The target is a bacterial plasmid stabilization protein.

Target sequence: MILKNVGSVPQTPIYLPEARNAVKKLPPAIKPSVKHGIERFINHPFDGKELVDELSSFRSIAIGKYRIIYMIIEKQRLIEIYFIGHRRDVYMSFKELLEKINKSPF

Starting binder sequence: QDEFAELFAPLRSMKAKELKRQEGEWKKKFEELAARKAAESEEAAREAARNLRHFELLAASKDLFEDQ

Predicted complex (target, then binder):
């Protein structure tokens, strides 16, 4: 057992609107594995890969061929899940999402 | 020691049905804390607004994977 994380309370995932839509659109055969992968990763959120450049505030984890893009909110023990997508196009799709957010007043 | 973290703590284990039943009461708790913190400074007001949004997302996220 790794003592550093022994007894820590799992962080709580909150899903932003695009991530919620992505879950609803997941192929049914994949949805259970994504769910279980998320349940595991919220116990060890710092294991995710730190992204670079304009995405440097975010992390990603891999569940099969899918990627989940998220941020850790340590103070409230929350994980903001921003995007879920197939590894082939997840980073390009997320960059496009960020451009929309930056151009929107909201 | 963070008062918002203290409010989030019991919500982590709360089942979706239970949170839905109590959502109004919890929203009021978050709103009351947010109002008190917002009176402290502009920075505290921004943090309070983020925490209110986080509560709303948490409540909406509790049953996301509970499809049939």
């Amino acid at each position: 057992m790794i003592l550093k994380n022994v007894g820590s309370v799992p962080q709580t995932p909150i899903y932003l609107p695009e991530a919620r839509n992505a879950v609803k659109k997941l192929p049914p055969a994949i949805k259970p594995s994504v769910k279980h992968g998320i349940e595991r990763f919220i116990n060890h959120p710092f294991d995710g890969k730190e992204l670079v450049d304009e995405l440097s505030s975010f992390r990603s984890i891999a569940i099969g061929k899918y990627r989940i893009i998220y941020m850790i909110i340590e103070k409230q023990r929350l994980i903001e899940i921003y995007f879920i997508g197939h590894r082939r196009d997840v980073y390009m799709s997320f960059k496009e999402l960020l451009e929309k957010i930056n151009k929107s007043p909201f | 020691q963070d008062e918002f973290a203290e409010l989030f703590a019991p919500l982590r284990s709360m089942k979706a049905k239970e949170l839905k039943r109590q959502e109004g009461e919890w929203k009021k708790k978050f709103e009351e804390l947010a109002a008190r913190k917002a009176a402290e400074s502009e920075e505290a007001a921004r943090e309070a607004a983020r925490n209110l949004r986080h509560f709303e997302l948490l409540a909406a996220s509790k049953d996301l994977f509970e499809d049939q």

All structures here, and all gains, losses and ties in binding, are computed rather than measured.

What does A5F+N51D+F65K do to the binder's interaction with the target?

Prediction: It loosens the interaction greatly, and the starting binder remains the parent, the design on which the next mutant is built. In the parent, Phe65 lies in a loop against a largely nonpolar target patch formed by Tyr15, Val23, Lys31, Val34, Lys35 and Ile38. Binder Asn51 hydrogen-bonds to target Gln76, while binder Ala5 only grazes the surface. The mutant cannot be placed reliably. A charged lysine probably suits the patch poorly, but the mutations are not separated here.

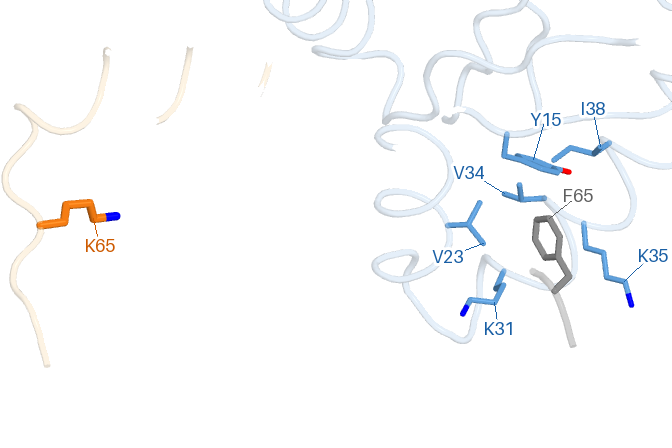
F65K overlaid on the parent's pose, with the old side chain gray, the new one orange, and target residues including Tyr15, Val23 and Ile38 blue. Throughout, dashed lines are the polar contacts of just the one model drawn; only those that persist from model to model count as bonds in the text.

How does F65V affect binding?

Prediction: It impairs binding severely, leaving no dependable model of the complex, and is discarded. Valine is still hydrophobic but probably too short to span the target patch from Tyr15 to Ile38 as the ring does.

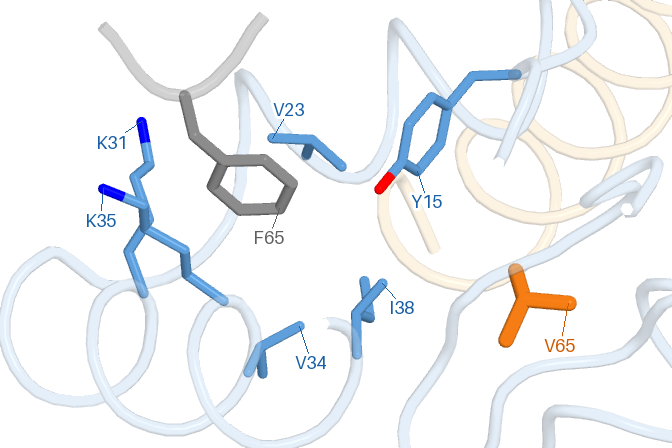
F65V overlaid on the parent's pose, near target Tyr15, Val23, Val34 and Ile38.

If F4Y is introduced, does binding drop?

Prediction: No, it stays about level, and the parent is kept. Either ring, on the binder's first helix, only brushes target Gln76, so the added hydroxyl seems to have little to do. Elsewhere, binder Arg12 gains a hydrogen bond to the backbone of target Arg77, while binder Asn51 loses its bond to target Gln76.

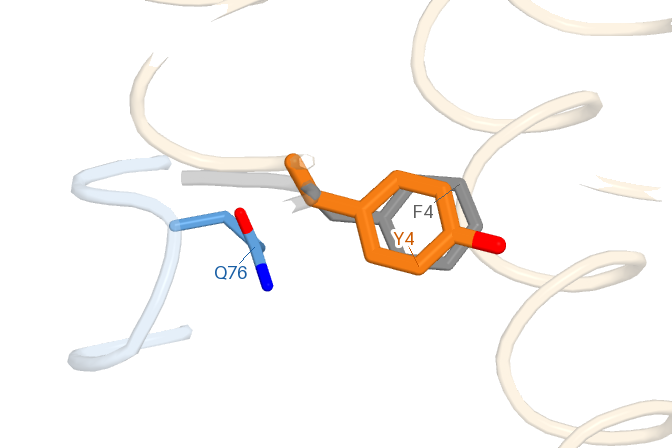
F4Y beside target Gln76.

What does R12E do to the interaction?

Prediction: It loosens the interaction and is not kept. Arg12, on the binder's first helix, hydrogen-bonds to the backbone of target Gln76 and rests against target Arg77 despite their like charges. Glutamate touches target Gln11 instead. Binder Phe8 also loses contact with target Gln76 and Leu78, and binder Glu47 loses its salt bridge to target Lys75. Arginine's reach and hydrogen bonding apparently outweigh any repulsion.

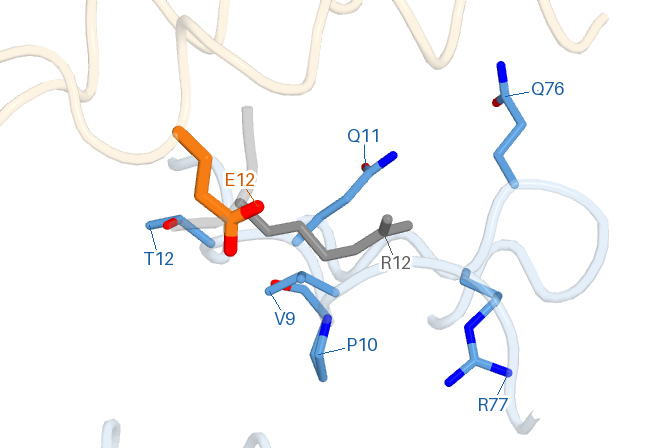
R12E with target Gln11, Gln76 and Arg77.

What effect does R12I have on binding?

Prediction: It impairs binding, so Arg12 stays in the binder. Isoleucine removes the like-charge pairing and sits against target Thr12 and Arg77, but its side chain cannot donate a hydrogen bond to the backbone of target Gln76. Glutamate lacks that bond too, which suggests it matters.

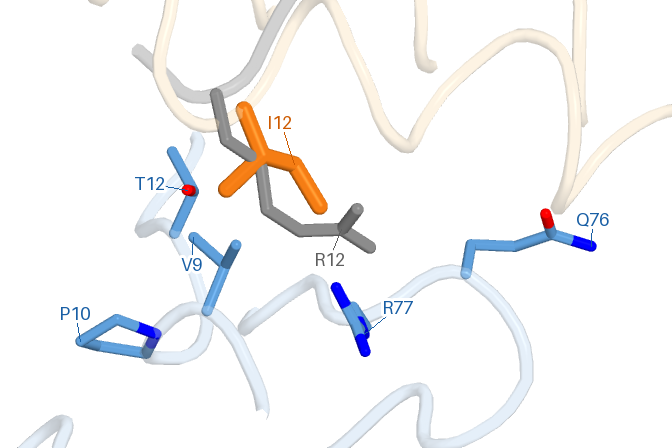
R12I with target Thr12, Gln76 and Arg77.

Does binding fall with F65W?

Prediction: No, it rises, and this mutant becomes the parent. Tryptophan keeps the contacts with target Tyr15, Val23, Val34, Lys35 and Ile38, trades Lys31 for Leu26, and adds a hydrogen bond to Tyr15. The larger ring, with its NH donor, plausibly fills this patch better, although binder Leu58 loses touch with target Thr12.

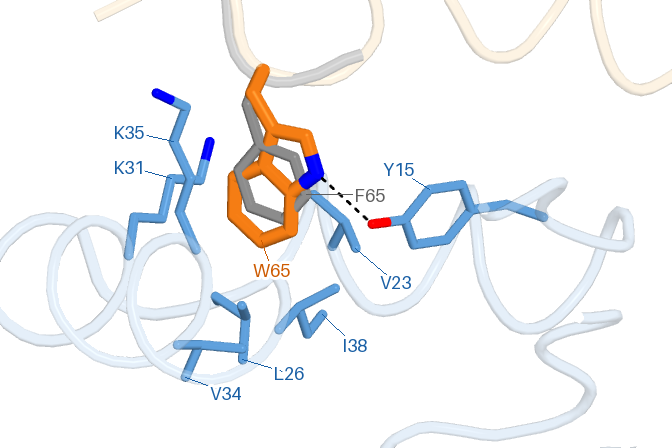
F65W among target Tyr15, Val23, Leu26, Val34 and Ile38.

What does L64Q do to the interaction?

Prediction: It loosens the interaction sharply and is dropped. Leu64, in the binder's closing loop, lies against target Tyr15, Arg20, Val23 and Lys24. With glutamine, no trustworthy bound arrangement emerges. Arginine and lysine have hydrocarbon stems beneath their charged tips, so this surface may suit a nonpolar partner better than an amide.

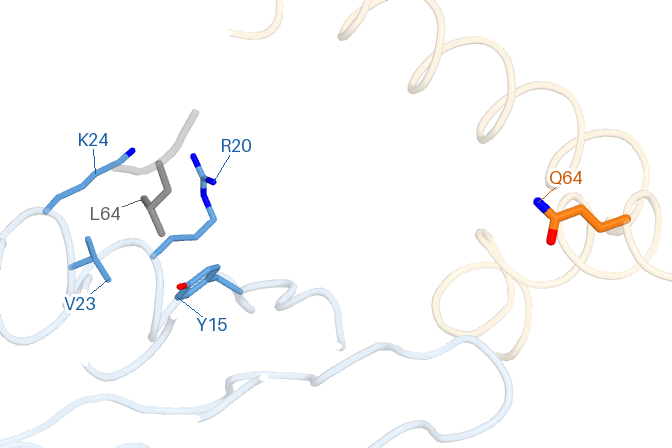
L64Q overlaid on the parent's pose, near target Tyr15, Arg20, Val23 and Lys24.

How does S61I affect binding?

Prediction: It impairs binding severely, and the parent stands. Ser61, on the binder's third helix, hydrogen-bonds to the backbone of target Tyr15. Isoleucine has no hydroxyl and probably crowds this close approach, though the mutant's placement is too uncertain to show it.

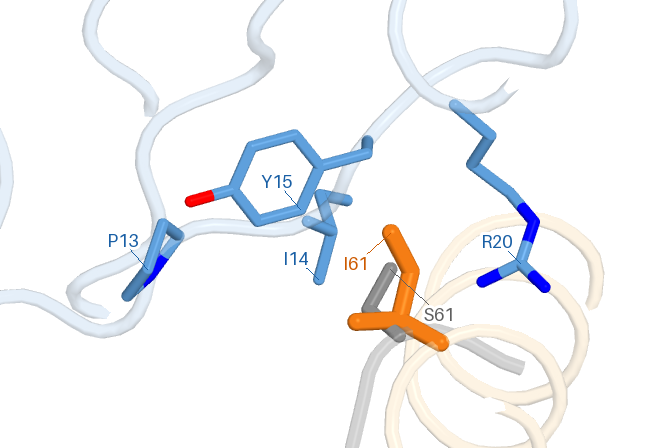
S61I overlaid on the parent's pose, near target Pro13, Ile14, Tyr15 and Arg20.

If W65L is introduced, does binding drop?

Prediction: Yes, steeply, so the binder keeps Trp65. Leucine cannot supply the hydrogen bond to target Tyr15 or a broad ring for the surrounding patch, and the complex is no longer modelled reliably. Together with valine, it suggests that hydrophobicity alone is not enough here.

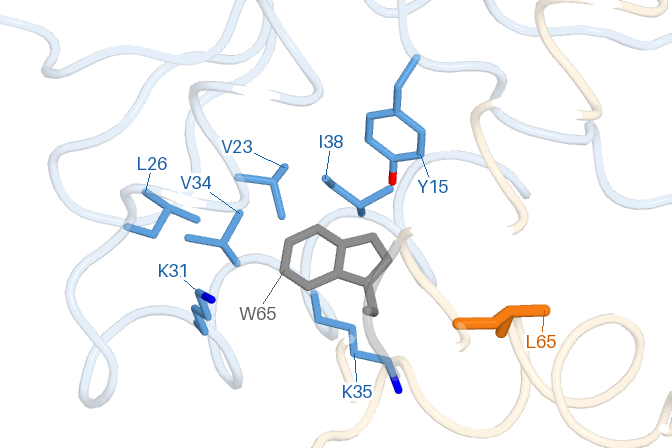
W65L overlaid on the parent's pose, near target Tyr15, Val23, Leu26 and Ile38.

What does F8N+N51H+L64F do to the interaction?

Prediction: It loosens the interaction, and none of the mutations is kept. Binder Asn8 gives up phenylalanine's packing against target Gln76 and Leu78. Binder His51 still touches target Gln76, but without the hydrogen bond. Binder Phe64 retains target Tyr15, Arg20 and Val23 while losing Lys24. Contacts also shift elsewhere, and no single mutation can be blamed.

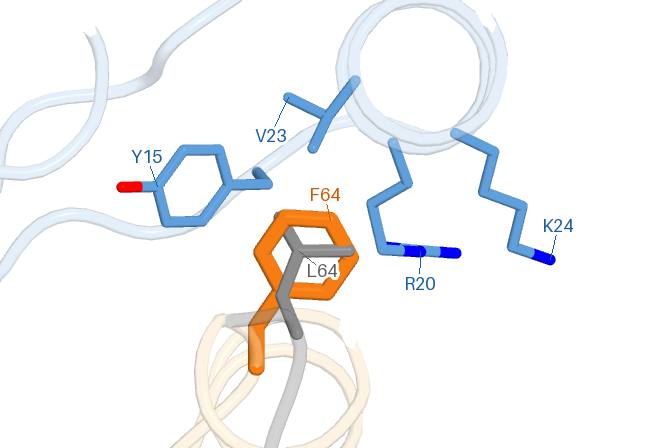
L64F with target Tyr15, Arg20, Val23 and Lys24.

What effect does A5L have on binding?

Prediction: It enhances binding and joins F65W in the parent. Ala5, on the binder's first helix, scarcely reaches target Lys75 and Gln76. Leucine settles against target Gln76 and Arg77, and its backbone hydrogen-bonds to that glutamine. Binder Arg12 gains a bond to the backbone of target Arg77, while binder Asn51 loses its bond to target Gln76. The longer side chain probably fills space that alanine leaves empty.

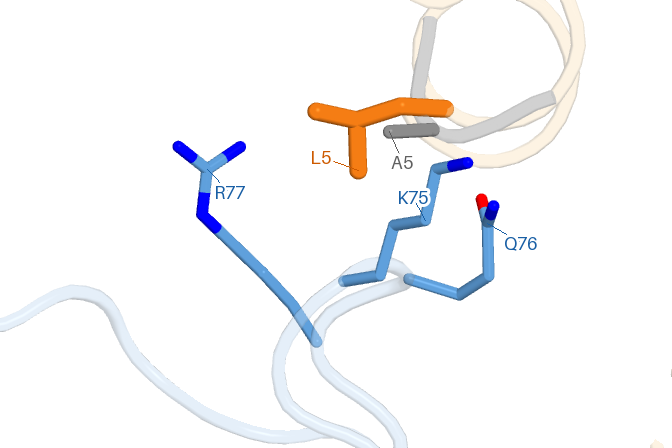
A5L with target Lys75, Gln76 and Arg77.

Does binding fall with L58Y?

Prediction: Yes, it falls, and the mutation is set aside. Leu58, on the binder's third helix, rests on target Ile14. Tyrosine also reaches target Thr12, and binder Arg50 gains a salt bridge to target Glu80. However, binder Phe8 loses target Gln76, and binder Arg12 loses its packing and hydrogen bond with target Arg77. The bulkier ring may shift the binder at the first helix's expense.

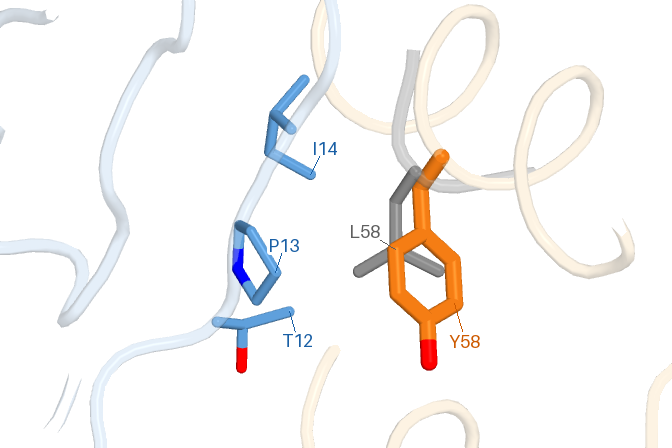
L58Y with target Thr12, Pro13 and Ile14.

What does A9S+K37L+L57H do to the interaction?

Prediction: It tightens the interaction, and all three mutations pass into the parent. On the binder's third helix, His57 preserves leucine's contacts with target Ile14 and Leu16, adds Pro17, and hydrogen-bonds to target Arg20. A polar ring plausibly suits this mixed surface. Binder positions 9 and 37 make no lasting target contact before or after, but no mutant isolates L57H, so the gain belongs to the set.

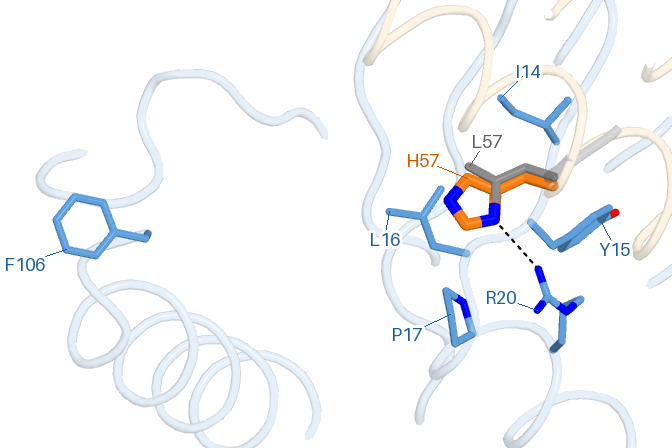
L57H with target Ile14, Leu16, Pro17 and Arg20.

How does E25R affect binding?

Prediction: It leaves binding essentially unchanged and is not adopted. Neither glutamate nor arginine at this site on the binder's second helix stays in touch with the target, which probably explains why reversing the charge matters so little.

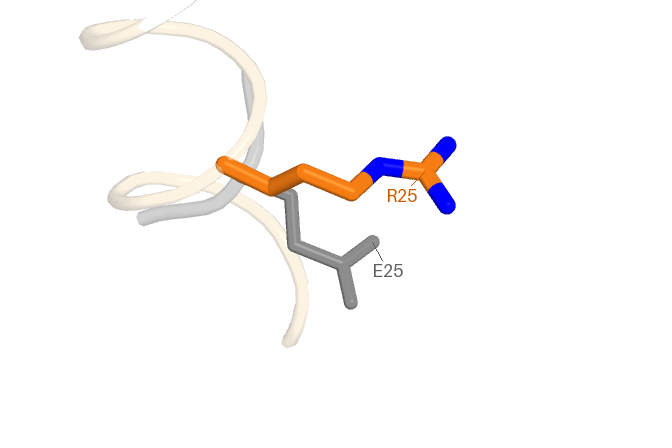
E25R, with no target residue near enough to draw.

If L58N is introduced, does binding drop?

Prediction: Yes, by a wide margin, so the binder retains Leu58. Asparagine puts a polar amide where leucine covers target Ile14, and the mutant finds no convincing position on the target. Taken with tyrosine, this points to a need for a medium-sized nonpolar side chain.

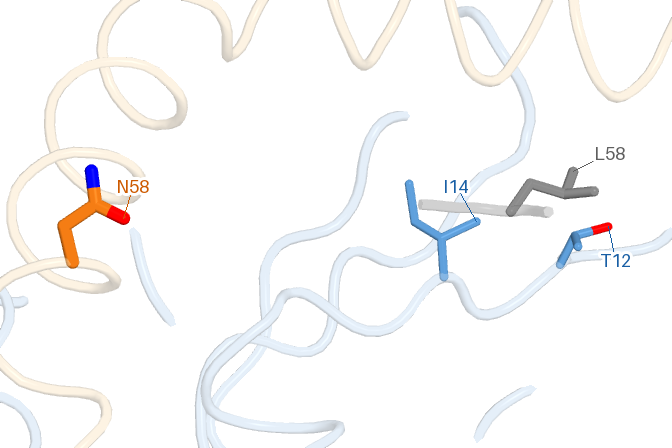
L58N overlaid on the parent's pose, near target Thr12 and Ile14.

What does F4T+E47D+N51T do to the interaction?

Prediction: It loosens the interaction greatly, and the parent is unchanged. The parent's Phe4 and Asn51 lie against target Gln76, and its Glu47 forms a salt bridge with target Lys75. The shorter replacements may fail to reach these partners, but without a reliable complex or separate mutants, the cause remains open.

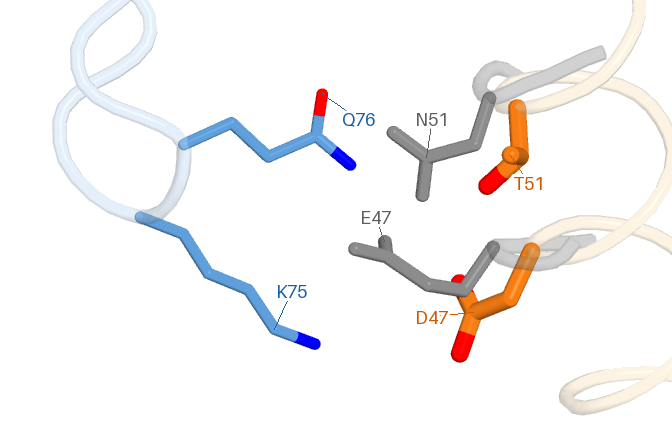
E47D+N51T with target Lys75 and Gln76.

The best design overall carries A5L+A9S+K37L+L57H+F65W. It is predicted to bind far better than the starting binder, and its interface is modelled with confidence.

Final binder sequence: QDEFLELFSPLRSMKAKELKRQEGEWKKKFEELAARLAAESEEAAREAARNLRHFEHLAASKDLWEDQ

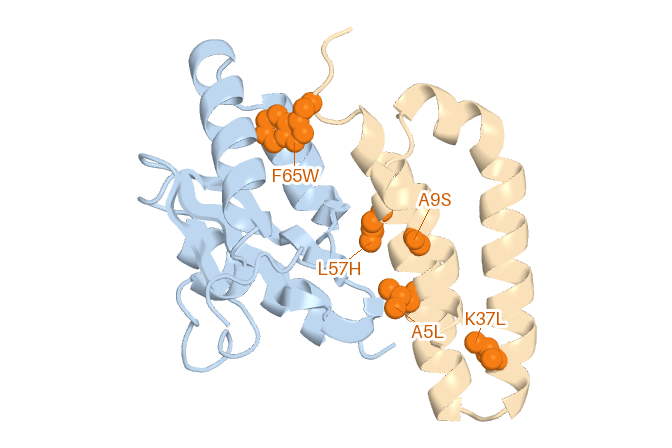
The final complex, with the target pale blue, the binder pale orange, and side chains that differ from the start as orange spheres.

Against this target, the predictions favor a large aromatic at binder position 65, with tryptophan the best tried, to cover the patch around target Tyr15 and Val23. Nearby they favor nonpolar leucine at 64, small hydrogen-bonding serine at 61, and leucine at 58 over target Ile14. Histidine at 57 appears to suit the surface by target Arg20, though it is tested only alongside other mutations. Binder His54, never varied, touches target Ile14, Ile73 and Leu78 and hydrogen-bonds to target Glu80.

Around target Lys75 to Leu78, the predictions favor leucine over alanine at binder position 5, and arginine at 12 for its bonds to the target backbone. Binder Phe4, Phe8 and Asn51 add packing, and binder Asp2 and Glu47 pair with target Lys75, though their separate contributions are unresolved. The predictions argue against shrinking position 65, placing polar amides at 58 or 64, adding bulk at 58 or 61, and replacing binder Arg12 merely because a positive charge lies nearby.